The starting design is an 81-residue minibinder that lies against a bacterial putative 3-methyladenine DNA glycosylase, with its second strand at the centre of the interface and its second and third helices also meeting the target. All structures and binding effects described here come from computational prediction rather than laboratory measurement.

Target sequence: MNKKLSRQFYRQPTLKVAKALLGKYLVRRIGQQKLVGRIVETEAYLGYQDEASHAFGKITARNEIMFALAGFWYVYLIYGIFSCLNIVTQEKGFPAAVLIRALEPIEGIGTMKRLRKKSNLRDLSSGPGKLCQALKIDRSLNKTKAFGQNCCLWIEQRKEPNNFKIGSSGRIGVDYAGPYWASRPWRFFIKNNQFVSKK

Starting binder sequence: DEELKKKVAKMLEEAMKKVKKEGKAIVTMTADESFEFQKQVFEKLLKQVLMFSQWSEDGKTVTAHLVPMTATDEQIEKALQ

The two are predicted to dock like this:
């Protein structure tokens, strides 16, 4: 039975993880309820070296090493109110991560509609802030494990056909990082999928 | 530790010779060496190379892949195989 991804999965190069997460299932457990979305869009951020990364030029403190532990969630706010969900990859001391940008809603859709105050399925989780709101993901999940026992947020492999195609593009909203980093094709998505946040 | 820094500096010099000659380098090291290696890549080689890494299953070693910044997406994918 294919279930929760192991820590070793996240210890791979960030670009491999970002592509491999497409078609896998993000699972949020709240008490007895599960909210599930299929990952359809990701972005890779390469930590210190990457001028588009949240970690570029900023991380020198000892406690920032904890954000570099592979298999841990990194959740932060943008605009003071929207959460962004990242999974840390590679190794300790290297704050590389994959941003989960969009989900196809799968299970717990009624709850997602209530949390988002939206009735249209496409409006629930087709964006990084949207999916966090839909699955009740906030900073209380920051620095928690995505692997092992007693997780309330994890990614799992399920049985499914492997017949979708992967597209790539520049990452969204990173023009400030200059032409080299802004042009890196490190946004990955399932082609022709209606739940991808941007075409 | 100055001895660790010197060891890692030599590893990095050898890796960069391979990057220049072969278009990539693969370096396997301990976890402690990997942390120092990453620091030196950041300090000395920013904007010259891309670095990717993978942990062994037991968590005791790291394999680093270095490619030049000019590497194509196809070259990056091959380097990670």
């Amino acid at each position: 039975m294919n279930k929760k991804l192991s820590r070793q999965f996240y210890r791979q190069p960030t670009l491999k993880v970002a592509k491999a997460l497409l078609g896998k299932y993000l699972v949020r457990r709240i008490g007895q309820q599960k909210l599930v979305g299929r990952i359809v869009e990701t972005e890779a951020y390469l930590g210190y070296q990457d001028e588009a990364s949240h970690a570029f030029g900023k991380i020198t403190a000892r406690n920032e090493i904890m954000f570099a532990l592979a298999g841990f969630w990194y959740v932060y706010l943008i605009y003071g109110i929207f959460s962004c969900l990242n999974i840390v990859t590679q190794e300790k001391g290297f704050p590389a991560a994959v941003l989960i940008r969009a989900l196809e809603p799968i299970e717990g859709i009624g709850t997602m509609k209530r949390l988002r105050k939206k009735s249209n399925l496409r409006d629930l989780s087709s964006g990084p802030g949207k999916l966090c709101q839909a699955l009740k993901i906030d900073r209380s999940l920051n620095k928690t494990k995505a692997f092992g026992q007693n997780c309330c947020l994890w990614i799992e492999q399920r049985k499914e056909p492997n017949n979708f195609k992967i597209g790539s593009s520049g990452r969204i909203g990173v023009d400030y990082a200059g032409p080299y980093w802004a042009s890196r094709p490190w946004r990955f998505f399932i082609k022709n999928n209606q739940f991808v946040s941007k075409k | 530790d100055e001895e660790l820094k010197k060891k890692v500096a030599k590893m990095l010099e050898e890796a960069m010779k391979k990057v220049k000659k072969e278009g990539k380098a693969i370096v396997t090291m301990t976890a402690d060496e990997s942390f120092e290696f990453q620091k030196q890549v950041f300090e000395k080689l920013l904007k010259q190379v891309l670095m990717f890494s993978q942990w062994s299953e037991d968590g005791k070693t790291v394999t680093a892949h270095l490619v030049p910044m000019t590497a194509t997406d196809e070259q990056i994918e091959k380097a990670l195989q």

Along the binder's second strand, Leu50 meets target Trp181, Phe52 rests against target Leu15 and Leu46, and Trp55 lies against target Arg11 and Glu91. The second helix faces target Tyr48, Gly93 and Phe94, while the third reaches target Lys19 and Pro185. Each round modifies the parent sequence, meaning the best design so far, and is judged against it.

Round 1 substitutes Gln38 to Ser and Phe52 to Arg, and is flagged for a predicted loss of affinity. In the parent, Gln38 on the second helix touches target Phe94, and Phe52 covers target Leu15 and Leu46. The variant cannot be placed reliably, so its contacts are unknown. A charge beside those leucines is plausibly costly, but the substitutions are not separated, and neither is kept.

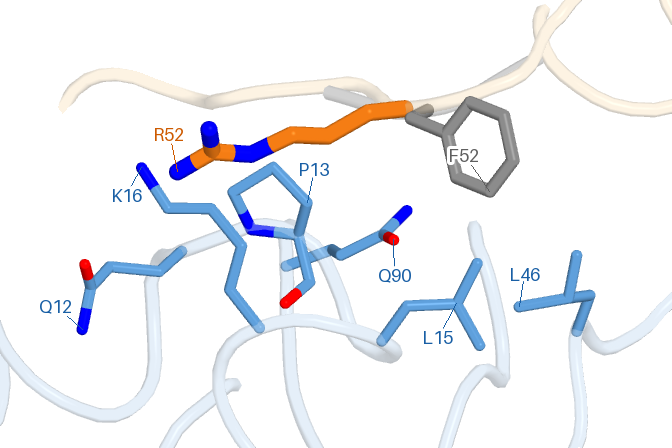
Phe52 to Arg, overlaid on the earlier pose, with the old side chain gray, the new one orange, and target Gln12, Pro13, Leu15, Lys16, Leu46 and Gln90 blue. Each close-up shows one of several predicted models, with close polar atoms joined by dashes; some don't hold up in repeat predictions, and the text doesn't count them.

In round 2, the variant carrying Phe52 to Ile and Gln54 to Leu is predicted to bind worse than the parent sequence. These strand positions originally cover a nonpolar patch, with Gln54 against target Pro13. No dependable binding arrangement emerges to show which change matters, and both are dropped.

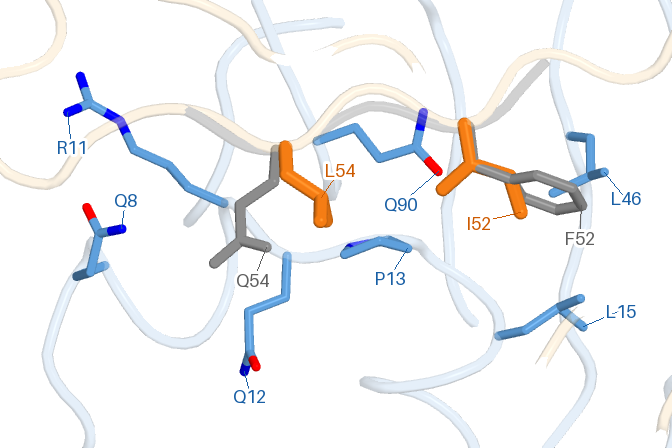
Phe52 to Ile and Gln54 to Leu, overlaid on the earlier pose, with target Gln8, Arg11, Gln12, Pro13, Leu15, Leu46 and Gln90.

Round 3 makes one change, Phe52 to Ile, and the computed outcome is a decline in binding. The binder's placement is again uncertain. Because isoleucine is also hydrophobic, the result suggests that target Leu15 and Leu46 suit the reach or flat face of an aromatic ring. Phe52 stays.

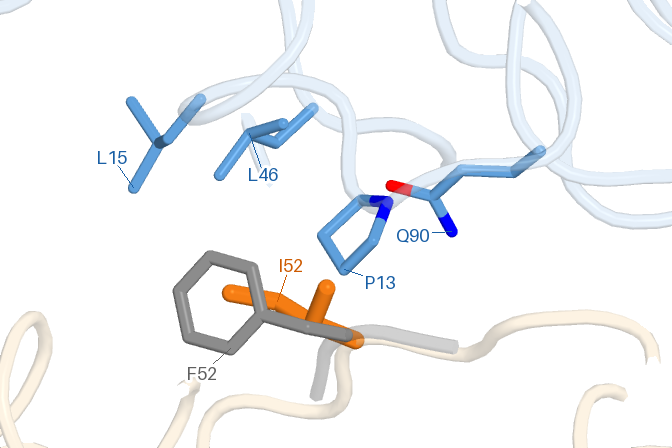
Phe52 to Ile beside target Pro13, Leu15, Leu46 and Gln90.

In round 4, Gln38 to Lys with Glu77 to Leu is expected to weaken the complex. Glu77, on the binder's third helix, forms a salt bridge with target Lys19 that leucine cannot make, while Lys38 brings a charge to a position facing target Phe94. Either could be responsible, and the variant has no trustworthy pose to inspect. The parent sequence stands.

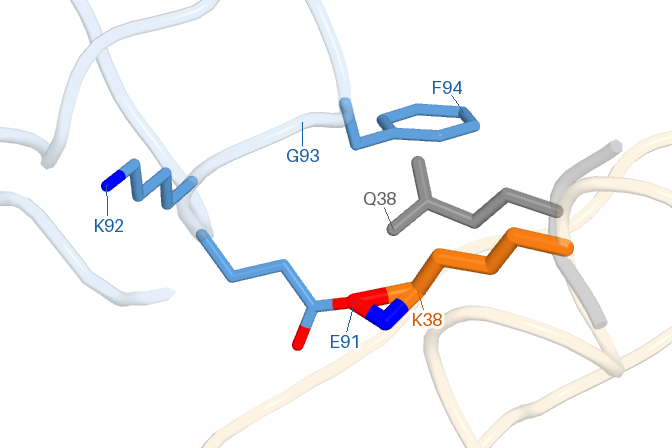
Gln38 to Lys near target Glu91, Lys92, Gly93 and Phe94.

Round 5 introduces Ala64 to Ile and Asp73 to Glu, giving a variant modelled to associate more readily than its parent. On the third helix, Glu73 keeps the aspartate's contact with target Pro185 and adds a hydrogen bond to target Trp186, probably through its longer reach. Position 64, on the third strand, has no stable target contact before or after. Elsewhere, binder Ser34, Ser53 and Val62 gain contacts with target Glu91, while binder Lys47 loses its salt bridge to target Glu51. Both substitutions are carried forward, with their separate contributions unknown.

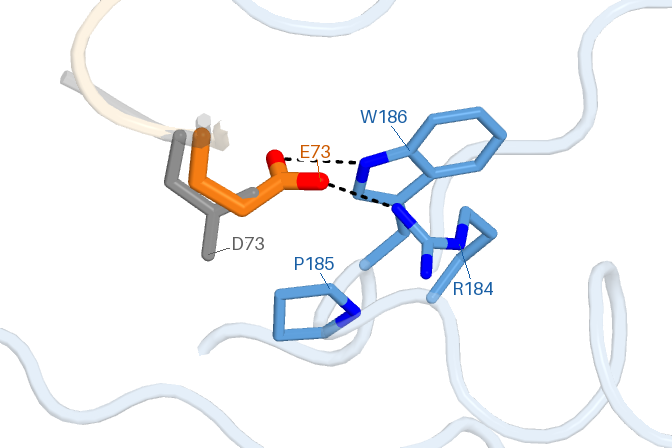
Asp73 to Glu with target Arg184, Pro185 and Trp186.

Round 6, Phe42 to Glu with Ser53 to Trp, is flagged for a large predicted loss of affinity. In the parent, Phe42 on the second helix leans on target Tyr48, and Ser53 on the strand touches target Glu91. The variant finds no well-defined placement. Losing an aromatic contact and crowding the strand are both reasonable explanations, and neither substitution is retained.

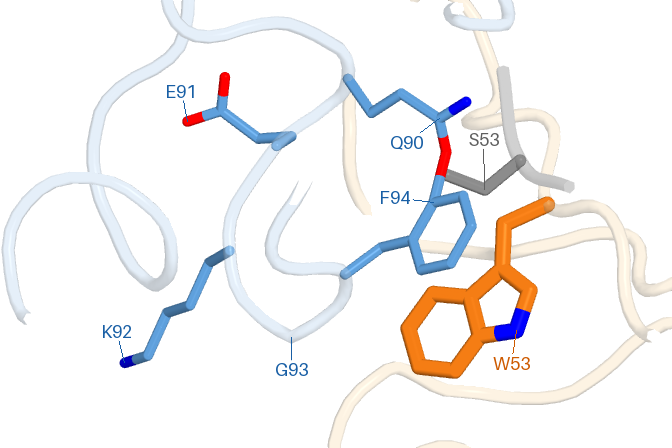
Ser53 to Trp beside the target loop from Gln90 to Phe94.

Round 7 tests Leu46 to Lys and Gln54 to Phe, and according to the prediction the variant binds about as well as the parent sequence. Binder loop position 46 makes no persistent target contact in either form. Phe54 keeps the glutamine's contact with target Pro13 but not Gln12. Other changes may offset one another: binder Trp55, for example, gains packing with target Gln90 and Phe94, while binder Ser34 and Gln38 lose hydrogen bonds to target Glu91. The parent is kept.

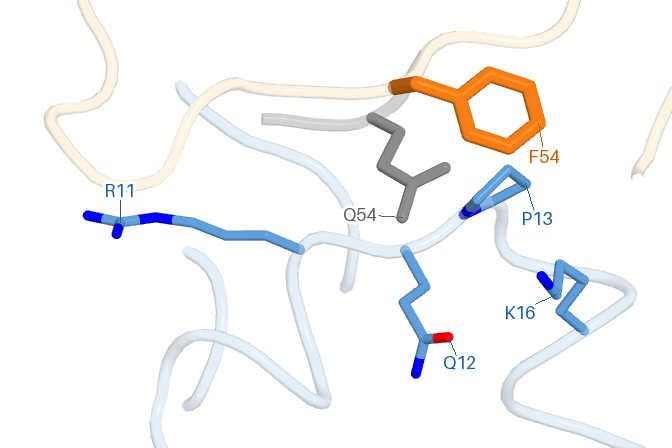
Gln54 to Phe with target Arg11, Gln12, Pro13 and Lys16.

Round 8 changes Leu50 to Ala and Gln54 to Asn, and the computed result is a steep decline in binding. In the parent, Leu50 nestles against target Trp181 and Trp186, and Gln54 against target Gln12 and Pro13. Shortening both side chains probably removes packing along the strand, although the variant's pose is too uncertain to confirm this. Both are discarded.

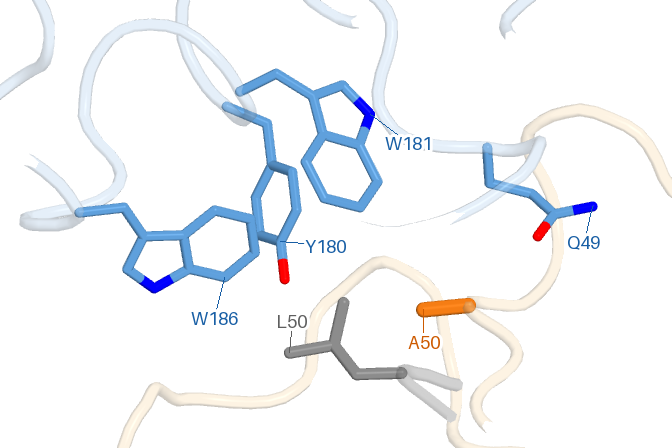
Leu50 to Ala with target Gln49, Tyr180, Trp181 and Trp186.

In round 9, Phe35 to Leu with Leu45 to Tyr is expected to strengthen the complex. On the second helix, Phe35 only grazes target Gly93, and Leu35 lightly brushes target Lys92 and Gly93. Binder loop position 45 has no lasting target contact either way. Binder Gln38 moves its hydrogen bond from target Glu91 to the Gly93 backbone, and binder Ser53 loses contact with Glu91. These shifts do not clearly explain the gain. Both substitutions enter the parent sequence.

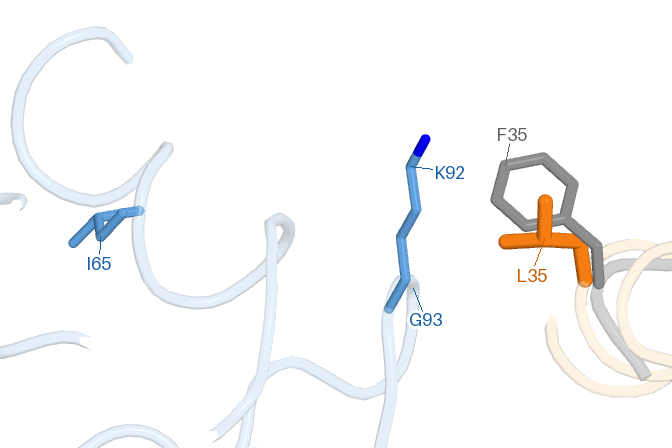
Phe35 to Leu near target Ile65, Lys92 and Gly93.

Round 10 combines Ser53 to Gln with Trp55 to Tyr, and the modelled variant associates less readily than its parent. Gln53 retains the serine's contact with target Phe94, reaches target Gln90 and hydrogen-bonds to the Glu91 backbone. Tyr55 preserves the tryptophan's backbone bonds and its packing against target Arg11 and Glu91. However, binder Ile64 loses a contact it has by now formed with target Phe94. Disturbed packing or the smaller ring may outweigh the additions, and the pair is dropped.

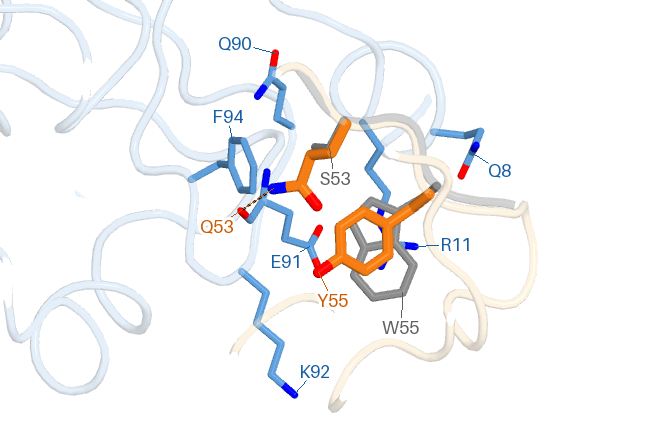
Trp55 to Tyr and Ser53 to Gln with target Gln8, Arg11, Gln90, Glu91, Lys92 and Phe94.

Round 11, Gln38 to Ala alone, is flagged for a predicted gain in affinity. Alanine gives up the hydrogen bond to the target Gly93 backbone but still touches target Phe94. Binder Ser34 now also meets Phe94, binder Leu35 settles against target Lys92, and binder Glu57 gains a backbone hydrogen bond to target Arg11. A small, helix-favoring side chain may let the second helix sit more snugly on this target loop. Ala38 is carried forward.

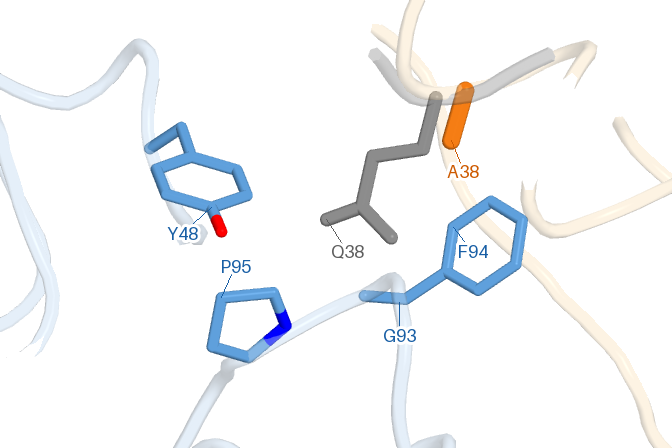
Gln38 to Ala with target Tyr48, Gly93, Phe94 and Pro95.

In round 12, the Ser53 to Tyr variant is predicted to bind worse than the parent sequence. Tyrosine keeps the contact with target Phe94, adds one with target Gln90 and hydrogen-bonds to target Tyr48. Yet binder Leu46 and Val49 lose their contacts with target Gln49, and binder Leu35 shifts from target Lys92 to Phe94. Bulk here appears to unseat other parts of the interface, consistent with the tryptophan and glutamine variants. Ser53 remains.

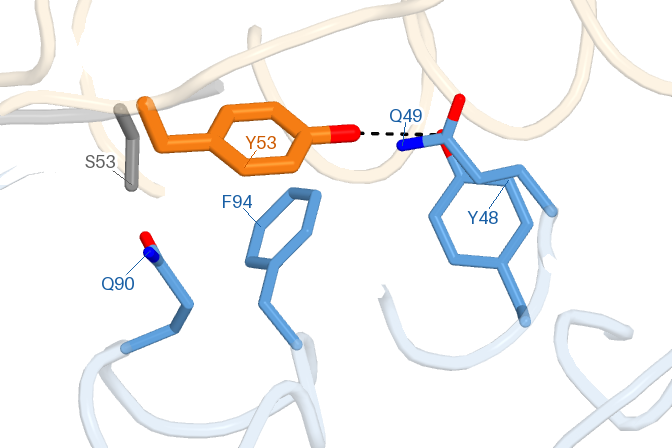
Ser53 to Tyr among target Tyr48, Gln49, Gln90 and Phe94.

Round 13 changes Glu57 to Arg, and computed binding declines. This binder loop position loses its backbone hydrogen bond to target Arg11 and only skims target Gln8. Binder Gln54 also leaves target Gln12, and binder Leu80 loses its backbone bond to target Lys16. Repulsion between the arginines is a plausible cause, and Glu57 is kept.

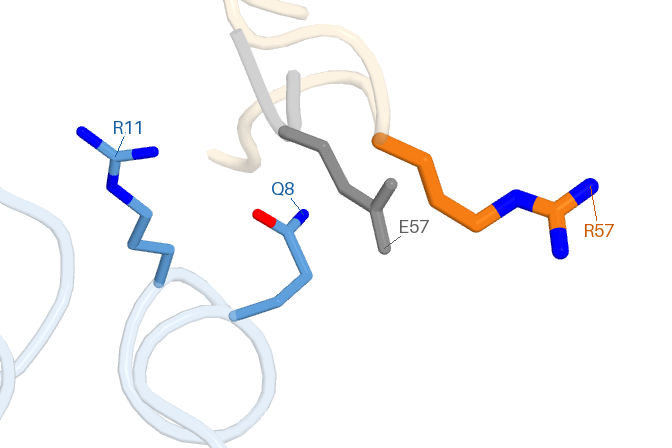
Glu57 to Arg near target Gln8 and Arg11.

In round 14, Leu35 to Ala is expected to weaken the complex. Leucine rests against target Lys92, whereas alanine holds no consistent contact. Binder Glu57 loses its bond to target Arg11, and binder Leu80 its packing with target Lys16. Alanine is probably too short to bridge from the helix to the target loop, and Leu35 stays.

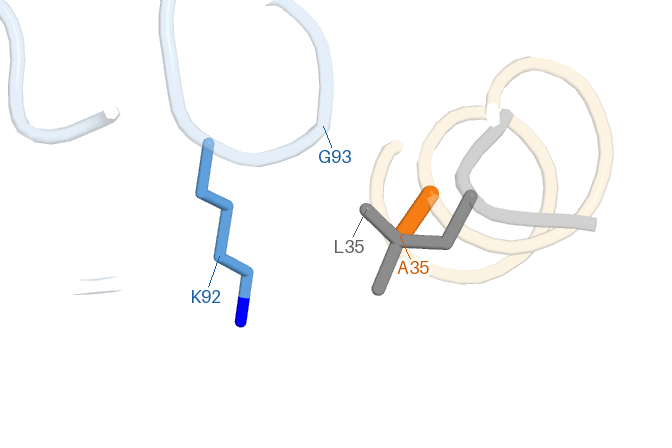
Leu35 to Ala beside target Lys92 and Gly93.

Round 15 substitutes Trp55 to Pro, and the variant is modelled to associate far less readily than its parent. Proline still touches target Arg11 and Glu91 and keeps the backbone bond to target Gln8. It loses the backbone-to-backbone bond with target Arg11, the bond to the target Gln90 backbone, and packing with target Lys92 and Phe94. Binder Val49 also loses its bond to target Gln49. Proline lacks both the backbone NH and the broad indole ring, which likely explains the size of the loss. Trp55 is retained.

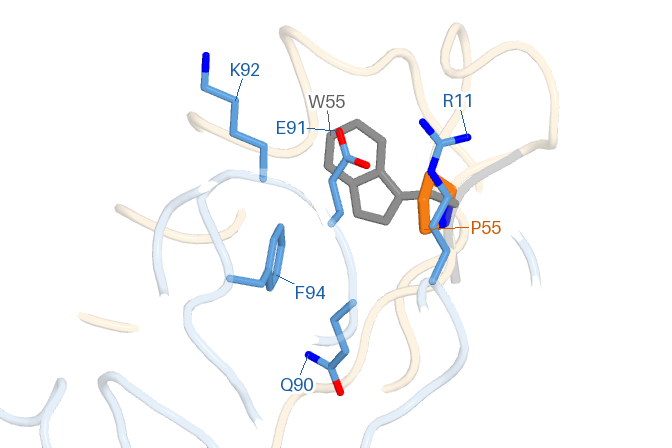
Trp55 to Pro with target Arg11, Gln90, Glu91, Lys92 and Phe94.

The best design is the round 11 variant, which is predicted to bind far better than the start. It carries Phe35 to Leu, Gln38 to Ala, Leu45 to Tyr, Ala64 to Ile and Asp73 to Glu.

Final binder sequence: DEELKKKVAKMLEEAMKKVKKEGKAIVTMTADESLEFAKQVFEKYLKQVLMFSQWSEDGKTVTIHLVPMTATEEQIEKALQ

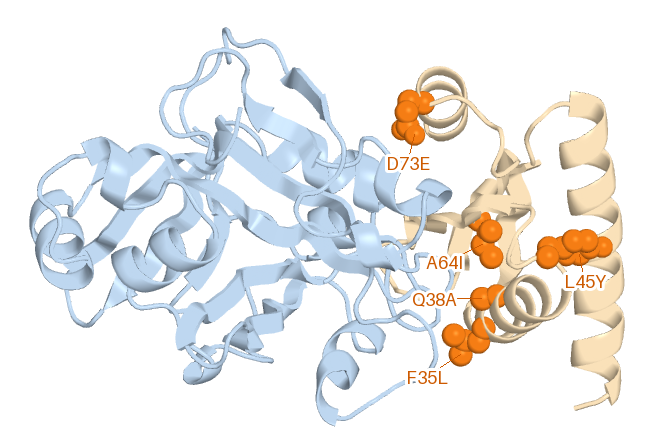
The final complex, with the target pale blue, the binder pale orange, and side chains that differ from the start as orange spheres.

Against this target, the predictions favor a binder strand with large aromatic anchors: phenylalanine at 52 for target Pro13, Leu15 and Leu46, and tryptophan at 55 between target Arg11 and the Gln90 to Phe94 loop. Facing that loop, they favor small residues at binder positions 38 and 53 and leucine at 35, while glutamate at 57 is preferred to arginine beside target Arg11. Paired substitutions give less direct support for binder Leu50 against target Trp181 and Trp186, binder Phe42 against target Tyr48, and binder Glu73, which in the final design bonds to target Trp186 and forms a salt bridge with target Arg184. The predictions disfavor removing the ring at 52, enlarging 53, placing proline at 55 and trimming 35 to alanine. They also suggest that an added hydrogen bond is a poor trade when it disturbs the surrounding fit.